# Swapping residues in a minibinder against a DUF3658 protein

The target, from a Lysinibacillus DUF3658 domain-containing protein: MPENFYDSFIVKRLKEMHQEQGHVDFIQTGTFLLELLASMEKQPNIFYLEYRIRYLVYNGTLVLKGIPKSMRHYYVKLRQKTSLV

The starting minibinder, 94 residues long: DNDIVYTPDEAVQLLEILKELIEIAGDQLKGLTSPEAEQLKREFKELAEEIERNLSSGGVGKVKKPIELARNIFKRFLKVLRRERRYLKRVAAQ

In silico complex, binder last:
Amino acid sequence: MPENFYDSFIVKRLKEMHQEQGHVDFIQTGTFLLELLASMEKQPNIFYLEYRIRYLVYNGTLVLKGIPKSMRHYYVKLRQKTSLV
Amino acid sequence: DNDIVYTPDEAVQLLEILKELIEIAGDQLKGLTSPEAEQLKREFKELAEEIERNLSSGGVGKVKKPIELARNIFKRFLKVLRRERRYLKRVAAQ
């Protein structure tokens, strides 16, 4: 479980967005950043926030789809159980 | 007031991120004609102009104002977008 405030907020907000959609599917990272910016009480460091999203992909908490050169072209979702099992 | 201090390079990167977020939000407003959606389109245009002024100065200007404006505009944008999505779901379910 992440102890970083931003990591906890990222996971919580993404889980809420999956619940609102009714399923777990990839969300465009730019759209997700907009959601985070709108929902946080204090003004976050956007640069740091994006890096925490990438860290959560690196540590396996999130799944990434696409090439992370542009927020339009990569997507994230919460990691689910492996469907091959 | 615990503002984050950015280097000139970081300020430029943040302004470019905000510009990309505006483009993403603008794409999602295409086809929406409600008064609130039209107001948001105008506000996104004004924010883009503010960002371009800061980028033209090499990013050494104040980034706090564009970030604060972006937060306020994005909050209203997301309210409008969520309302439109809920409406479309209700119509599809009828």
């Amino acid at each position: 479980m992440p102890e970083n405030f931003y990591d906890s907020f990222i996971v919580k907000r993404l889980k809420e967005m999956h619940q609102e959609q009714g399923h777990v599917d990839f969300i465009q990272t730019g759209t997700f950043l907009l959601e985070l910016l709108a929902s946080m009480e204090k003004q976050p460091n956007i640069f740091y926030l994006e890096y925490r999203i990438r860290y959560l992909v690196y540590n396996g908490t999130l799944v990434l789809k696409g090439i992370p050169k542009s927020m339009r072209h990569y997507y994230v979702k919460l990691r689910q159980k492996t469907s091959l099992v | 007031d615990n503002d984050i201090v950015y280097t000139p390079d970081e300020a430029v990167q943040l302004l470019e991120i905000l510009k990309e977020l505006i483009e993403i939000a603008g794409d999602q407003l295409k086809g929406l004609t409600s008064p609130e959606a039209e107001q948001l389109k105008r506000e996104f245009k004004e924010l883009a102009e503010e960002i371009e002024r800061n980028l033209s100065s090499g990013g050494v200007g104040k980034v706090k104002k564009p970030i604060e404006l972006a937060r306020n505009i994005f909050k209203r944008f997301l309210k409008v977008l969520r309302r439109e999505r809920r409406y479309l779901k209700r119509v599809a379910a009828q």

The site is largely helical. Target Leu34, Leu37, Ile46 and Phe47 offer hydrophobic surface, while target Thr31, Glu35, Gln43, Ser70 and Arg72 offer polar partners. The starting binder meets them with helices 1 and 3.

All structures and binding changes here are predictions of a computational model, not experimental observations. Each mutant is built on and compared with the working design, the best one so far. Residues belong to the binder unless marked as the target's.

## 1. Glu10Gln, Gly26Leu, Leu81Lys

What do Glu10Gln, Gly26Leu and Leu81Lys do to the starting design? The mutant comes out ahead in the prediction and becomes the working design. None of the original residues has a lasting target contact, and afterward only Gln10 grazes target Phe47. Leucine may steady helix 1 better than flexible glycine, but no single swap can take the credit.

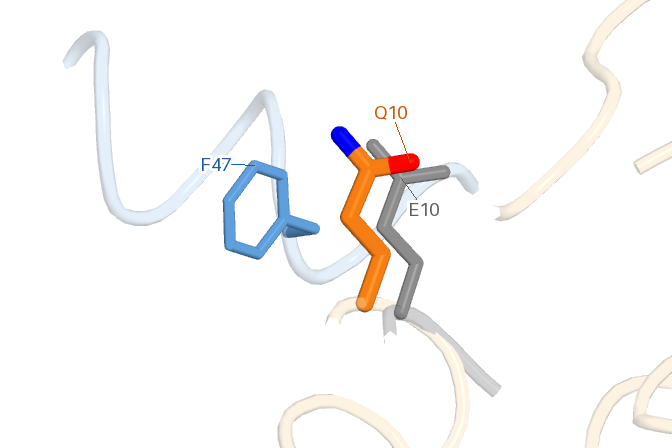
Glu10Gln beside target Phe47, with the old side chain gray, the new one orange and the target blue. The close-ups each come from a single predicted structure, whose polar contacts are dashed; the description keeps to bonds found in a majority of the models.

## 2. Glu20Pro

How does Glu20Pro fare? It is disfavored by the calculation. Glu20 hydrogen-bonds to target Ser70 and the backbone of target Met71, whereas the mutant cannot be placed reliably. Proline lacks a polar side chain and a backbone NH, so it probably both sacrifices those bonds and disturbs helix 1.

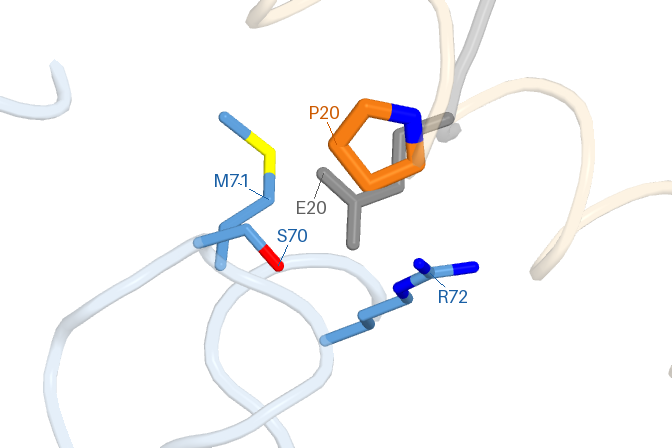
Glu20Pro with target Ser70, Met71 and Arg72.

## 3. Lys89Arg

What follows from Lys89Arg? The prediction is essentially unchanged, and the swap is not kept. Lys89 has no regular partner on the target. Arginine preserves the charge and just reaches target Glu20, which also gains a salt bridge from binder Arg85, without evident benefit.

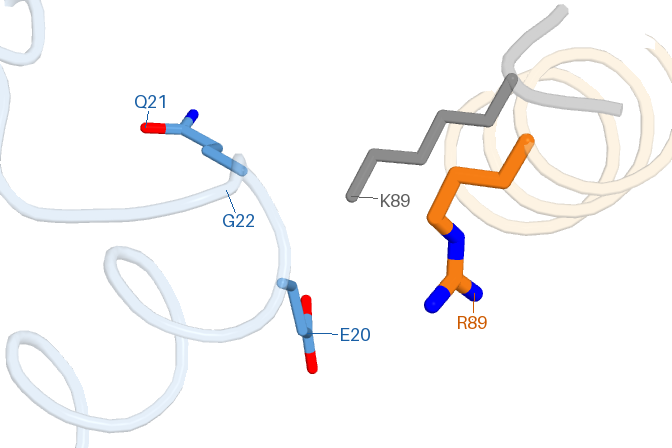
Lys89Arg with target Glu20, Gln21 and Gly22.

## 4. Glu68Asp

What happens when Glu68Asp shortens an acidic side chain? The swap is predicted to be tolerated, with no gain, so Glu68 stays. Glutamate brushes target Gln43 and aspartate loses that touch, which seems to matter little in this design.

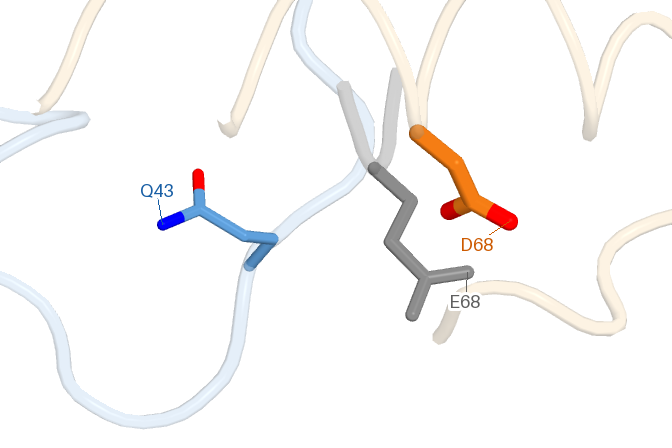
Glu68Asp with target Gln43.

## 5. Ile73Leu

What does Ile73Leu do in helix 3? The modelled interaction gets much stronger, and the swap joins the working design. Neither residue contacts the target steadily. Nearby, however, Glu68 gains a hydrogen bond to target Gln43, and Arg71 now lies against target Leu37 and bonds to its backbone. Leu21 leaves target Leu34, and Asp27 loses its salt bridge to target Arg72. Leucine suits helices better than beta-branched isoleucine and may help helix 3 present its neighboring side chains.

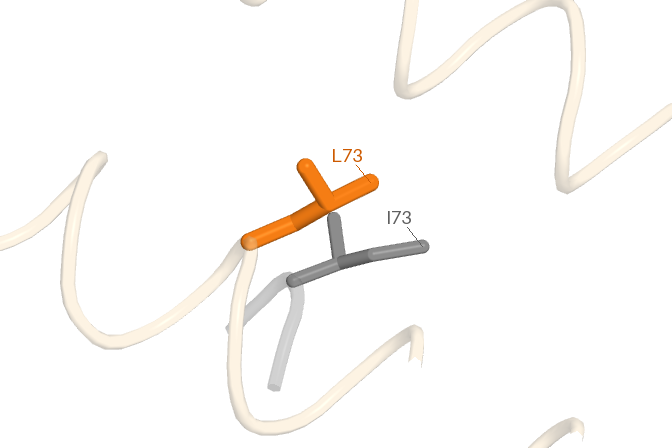
Ile73Leu, with no target residue near enough to draw.

## 6. Ile4His, Tyr6Phe, Arg71Met

How do Ile4His, Tyr6Phe and Arg71Met perform together? They are predicted to be very damaging. His4 loses isoleucine's contact with target Asn45, while Phe6 still meets target Phe47. Met71 remains against target Leu37 and Gln43 but cannot donate arginine's hydrogen bonds to the backbone of target Leu37 and Met40. Lys64 and Glu68 also lose their bonds to target Gln43. These polar losses plausibly contribute, though the swaps are not separated.

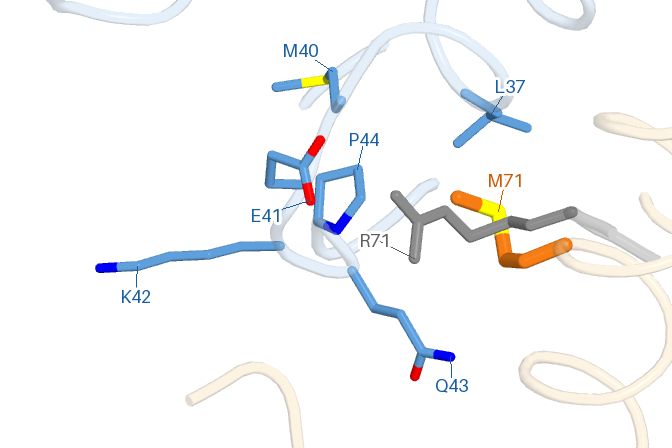
Arg71Met with target Leu37, Met40 and Gln43.

## 7. Glu23Val, Asp27Asn, Gln28Val

Where do Glu23Val, Asp27Asn and Gln28Val leave the binder? It comes out far behind in the prediction. Positions 23 and 27 hold no lasting target contact before or after. Gln28 hydrogen-bonds to target Thr31, which valine's nonpolar side chain cannot do. The bonds from Lys64 and Glu68 to target Gln43 vanish too, so the cause may extend beyond helix 1.

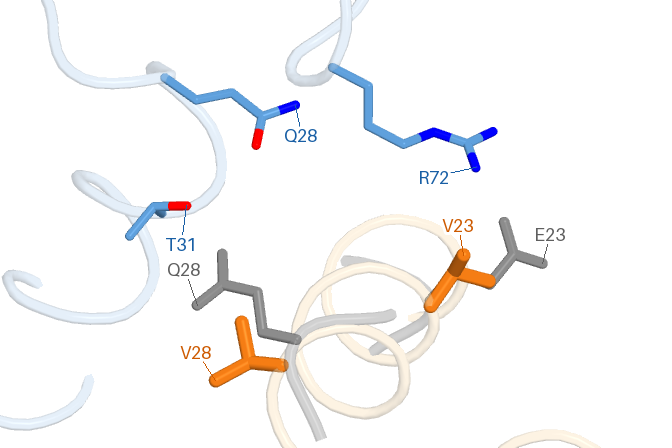
Gln28Val and Glu23Val with target Gln28, Thr31 and Arg72.

## 8. Gln10Phe, Ala25Trp, Lys75Val

What comes of Gln10Phe, Ala25Trp and Lys75Val? The calculation strongly disfavors them. Beforehand, Gln10 rests on target Phe47, Ala25 skims target Leu34 and Lys75 meets target Ala38. Tryptophan might crowd the space around position 25, but the mutant has no dependable bound arrangement from which to judge.

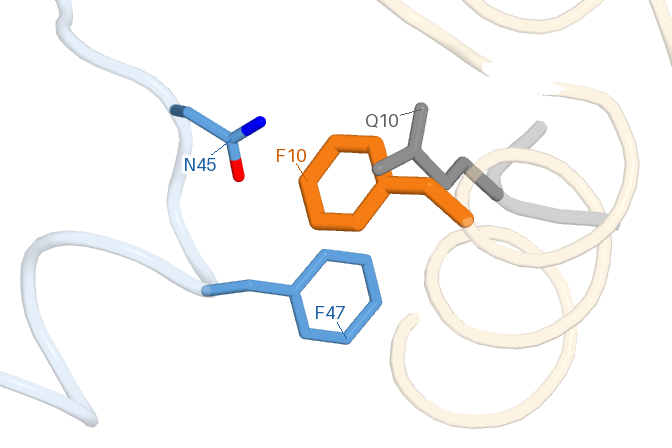
Gln10Phe with target Asn45 and Phe47.

## 9. Gln10Glu, Glu20Asp, Ile67Leu

What is the effect of Gln10Glu, Glu20Asp and Ile67Leu? The modelled interaction gets much weaker. Position 10 loosens against target Phe47, the shorter Asp20 loses the hydrogen bond to target Ser70, and Leu67 only grazes target Ile46, where isoleucine sits against both target Gln43 and Ile46. Helix 3 also loses bonds to target Gln43 and Leu37. Small changes in reach and shape may be adding up.

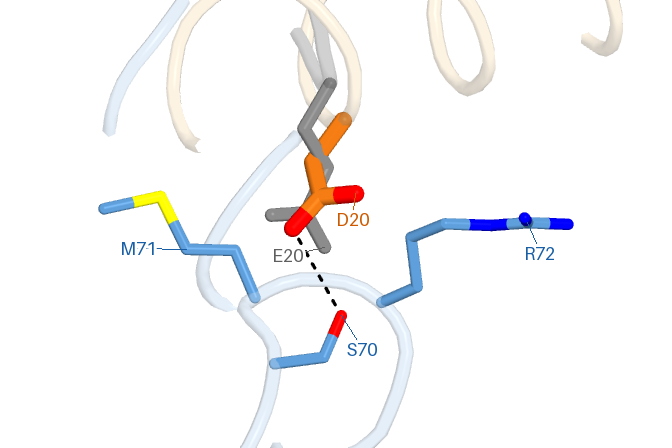
Glu20Asp with target Ser70, Met71 and Arg72.

## 10. Gln13Arg

How does Gln13Arg compare? It comes out behind in the prediction. Both side chains lie against target Phe47, and Asp27 regains its salt bridge to target Arg72. However, Lys64 and Glu68 lose their bonds to target Gln43, and Arg71 no longer rests on target Leu37, suggesting an indirect cost on helix 3.

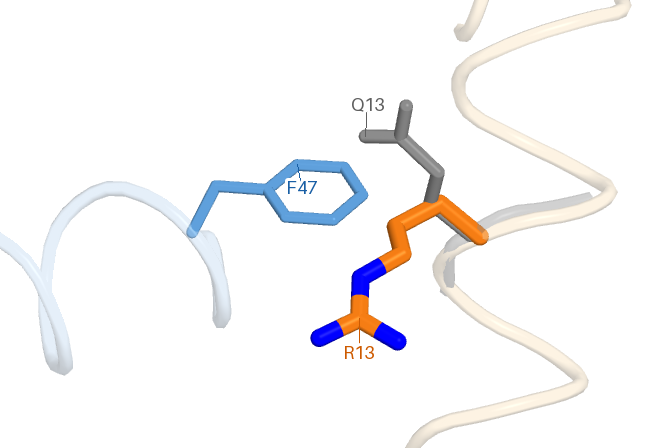
Gln13Arg with target Phe47.

## 11. Lys64Leu

What does Lys64Leu change? The modelled interaction gets weaker. Lys64 hydrogen-bonds through its backbone to target Gln43; Leu64 merely brushes that residue, and Glu68 loses its bond there too. Leucine has the same backbone atoms, so the side chain may influence how this stretch of helix sits.

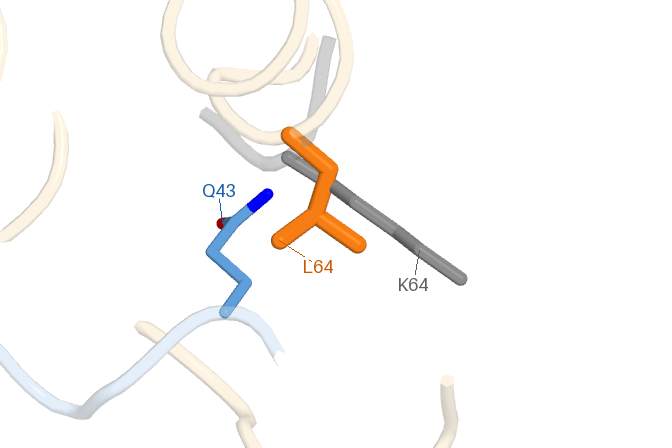
Lys64Leu with target Gln43.

## 12. Gln13Glu, Glu20Phe, Lys64Asn

What happens with Gln13Glu, Glu20Phe and Lys64Asn? The mutant comes out level in the prediction and is not adopted. Glu13 keeps the contact with target Phe47, and Asn64 keeps the backbone bond to target Gln43. Phe20 gives up the bond to target Ser70 and lies against target Arg72, a common partner for aromatic rings. Gln28 loses target Thr31 while Phe74 gains target Ala38, so gains and losses may cancel.

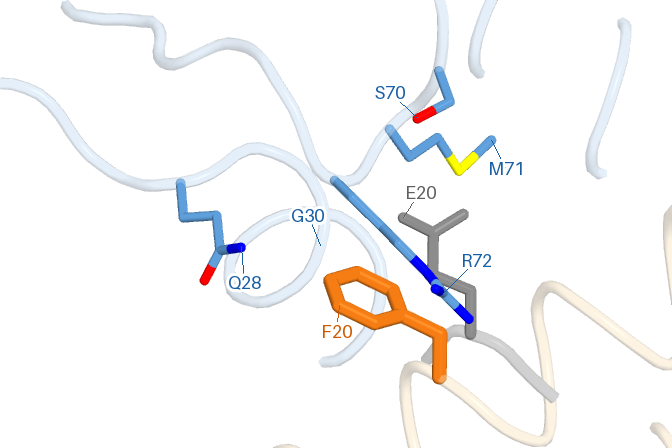
Glu20Phe with target Ser70, Met71 and Arg72.

## 13. Gln10Glu, Ile24Gly, Ile67Leu

How do Gln10Glu, Ile24Gly and Ile67Leu fare? They are disfavored by the calculation. Glycine removes the side chain that covers target Gln28 and Gly30, and the binder shifts. Glu10 adds a hydrogen bond to target Asn45, position 67 moves from target Gln43 and Ile46 to target Leu37, and binder Gln28 loses target Thr31. Ile24 may help seat helix 1, though it is not tested alone.

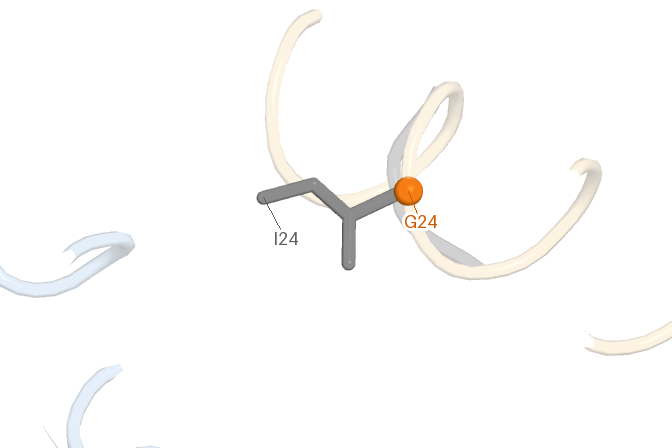
Ile24Gly, with the old binder laid onto the new pose and no target residue near enough to draw.

## 14. Glu20Asp, Arg71Lys, Phe74Lys

What results from Glu20Asp, Arg71Lys and Phe74Lys? The combination is predicted to be severely damaging. Asp20 trades target Ser70 for polar links to target Gln28 and Arg72. Lys71 meets target Ala38 but lacks arginine's bonds to the target backbone. Lys74 turns to target Glu35, leaving target Leu34 and Leu37, a hydrophobic patch that probably suits a ring better than a charge.

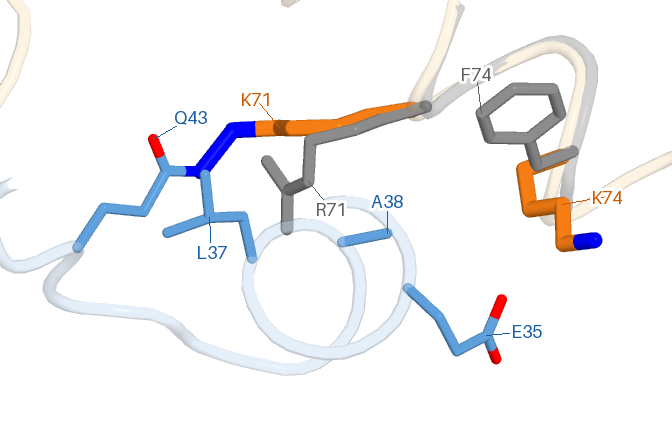
Arg71Lys and Phe74Lys with target Glu35, Leu37, Ala38 and Gln43, the old binder laid onto the new pose.

## 15. Leu32Met, Asn54Ala, Pro66Tyr

Where do Leu32Met, Asn54Ala and Pro66Tyr leave the binder? The mutant is favored by the calculation and becomes the working design. None of these positions engages the target steadily in either form, so contacts do not explain the gain. Adding alanine to helix 2 and removing proline from helix 3 could stabilize the fold.

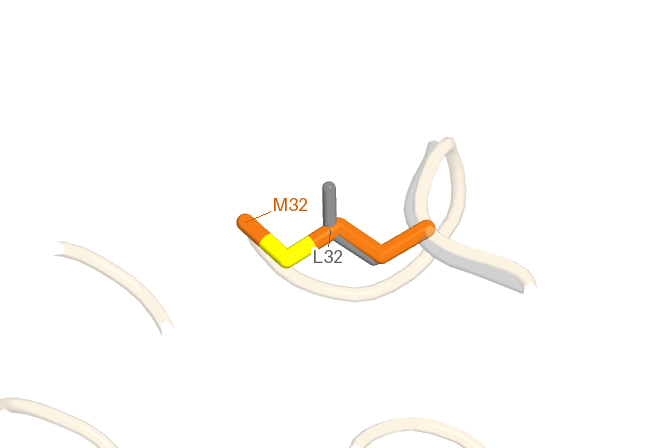
Leu32Met, with no target residue near enough to draw.

## 16. Ile24Val, Ala25Tyr, Leu78Tyr

What do Ile24Val, Ala25Tyr and Leu78Tyr bring? The mutant falls far behind in the prediction. The smaller Val24 loses target Gln28 and Gly30, and position 25 now skims target Glu35 instead of Leu34. Tyr78 hydrogen-bonds to target Glu35 but gives up leucine's contact with target Leu34. The binder shifts, suggesting that the reshaped face fits the original site poorly.

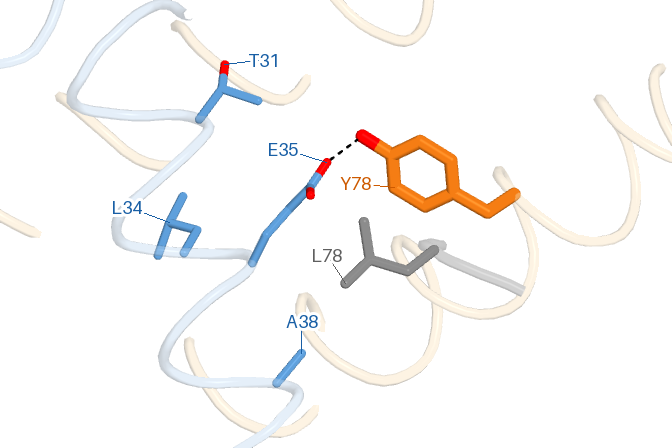
Leu78Tyr with target Thr31, Leu34, Glu35 and Ala38.

## 17. Asn2Glu, Ile24Leu, Arg85Ile

How do Asn2Glu, Ile24Leu and Arg85Ile compare? The modelled interaction gets weaker. Leu24 preserves the contacts with target Gln28 and Gly30. Positions 2 and 85 lose faint touches with target Gln43 and Glu20, respectively, and Ile17 leaves target Ile46. That hydrophobic loss may matter, but no individual swap is clearly responsible.

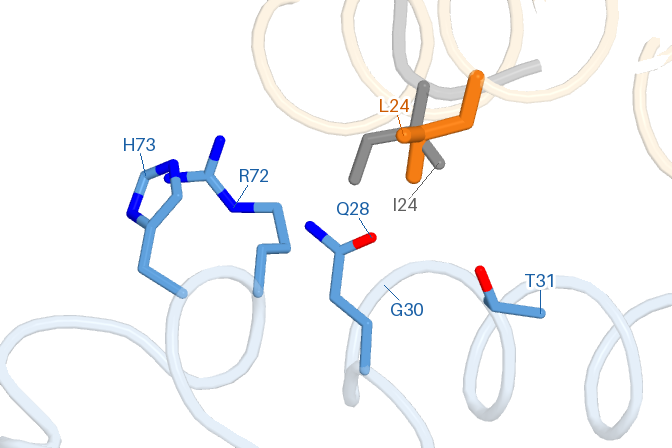
Ile24Leu with target Gln28, Gly30, Thr31, Arg72 and His73.

## 18. Gln28Asn, Arg71Gln, Arg82Val

What follows from Gln28Asn, Arg71Gln and Arg82Val? The calculation disfavors them. The shorter Asn28 loses the hydrogen bond to target Thr31. Gln71 bonds to the backbone of target Leu37, Met40 and Lys42, yet lacks arginine's close fit against target Leu37 and Gln43, and Glu68 loses its bond to the latter. Position 82 has no steady partner either way. Hydrogen bonding may be only part of what Arg71 provides.

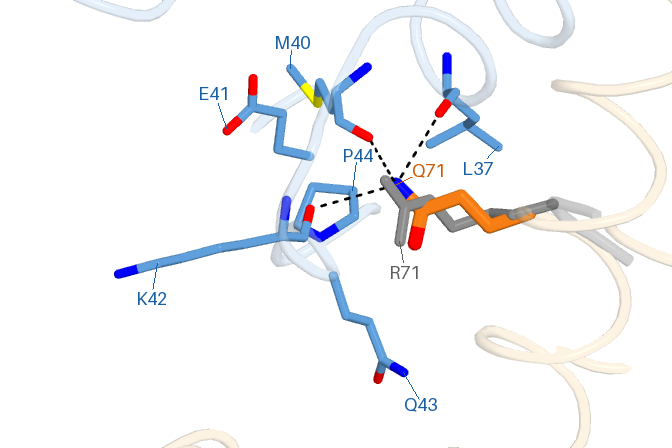
Arg71Gln with target Leu37, Met40, Lys42 and Gln43.

## 19. Asn2Ser, Leu14Phe, Arg82Gln

What is the effect of Asn2Ser, Leu14Phe and Arg82Gln? They are predicted to be highly damaging. Ser2 drops a light touch with target Gln43, and position 82 stays unengaged. Phe14 keeps leucine's contacts with target Ile46 and Phe47 and adds target Asn45, but Tyr6 loses target Phe47. The larger ring may crowd this patch, although the contacts hardly explain so large a drop.

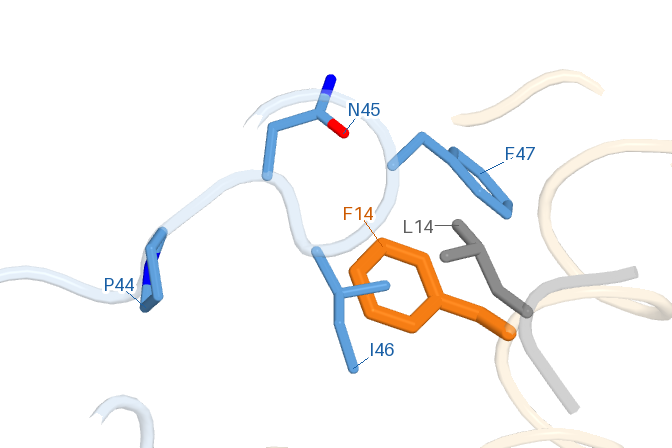
Leu14Phe with target Pro44, Asn45, Ile46 and Phe47.

## The resulting design

The best design overall is mutant 15, far ahead of the start in the prediction. It carries Glu10Gln, Gly26Leu, Leu32Met, Asn54Ala, Pro66Tyr, Ile73Leu and Leu81Lys.

Its sequence: DNDIVYTPDQAVQLLEILKELIEIALDQLKGMTSPEAEQLKREFKELAEEIERALSSGGVGKVKKYIELARNLFKRFLKVKRRERRYLKRVAAQ

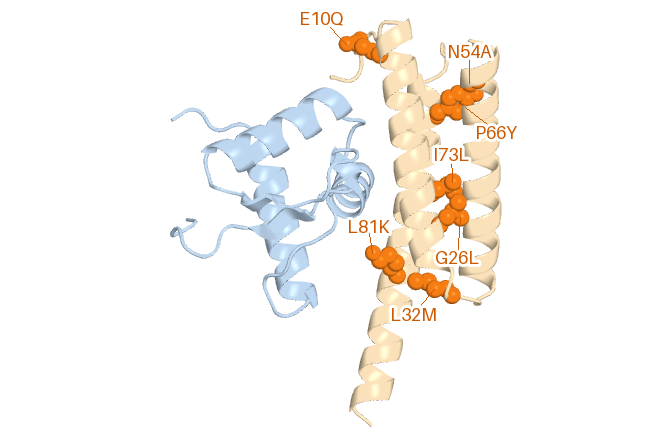
The final complex, with the target pale blue, the binder pale orange and side chains that differ from the start as orange spheres.

## What this target wants

The predictions favor a closely fitted hydrophobic face: Leu14 and Ile17 at target Ile46, Leu21 and Ile24 over target Gly30, and Phe74, Phe77 and Leu78 around target Leu34. Tyr6, Gln10, Gln13 and Leu14 surround target Phe47.

They also favor polar side chains with enough reach. Arg71 combines close packing with bonds to the backbone of target Leu37 and Met40, while Glu68 and the backbone of a polar residue at 64 hold target Gln43. Gln28 reaches target Thr31, and Glu20 engages target Ser70, Arg72 and His73, although Phe20 is tolerated in one combination. Positions outside the interface deserve attention too, since Ile73Leu gives the largest predicted gain.

The calculation argues directly against Pro20, Arg13 and Leu64. Less certainly, because these swaps come in groups, it discourages shortening 20, 24 or 28, enlarging 14, 25 or 78, replacing Arg71 and putting a charge at 74.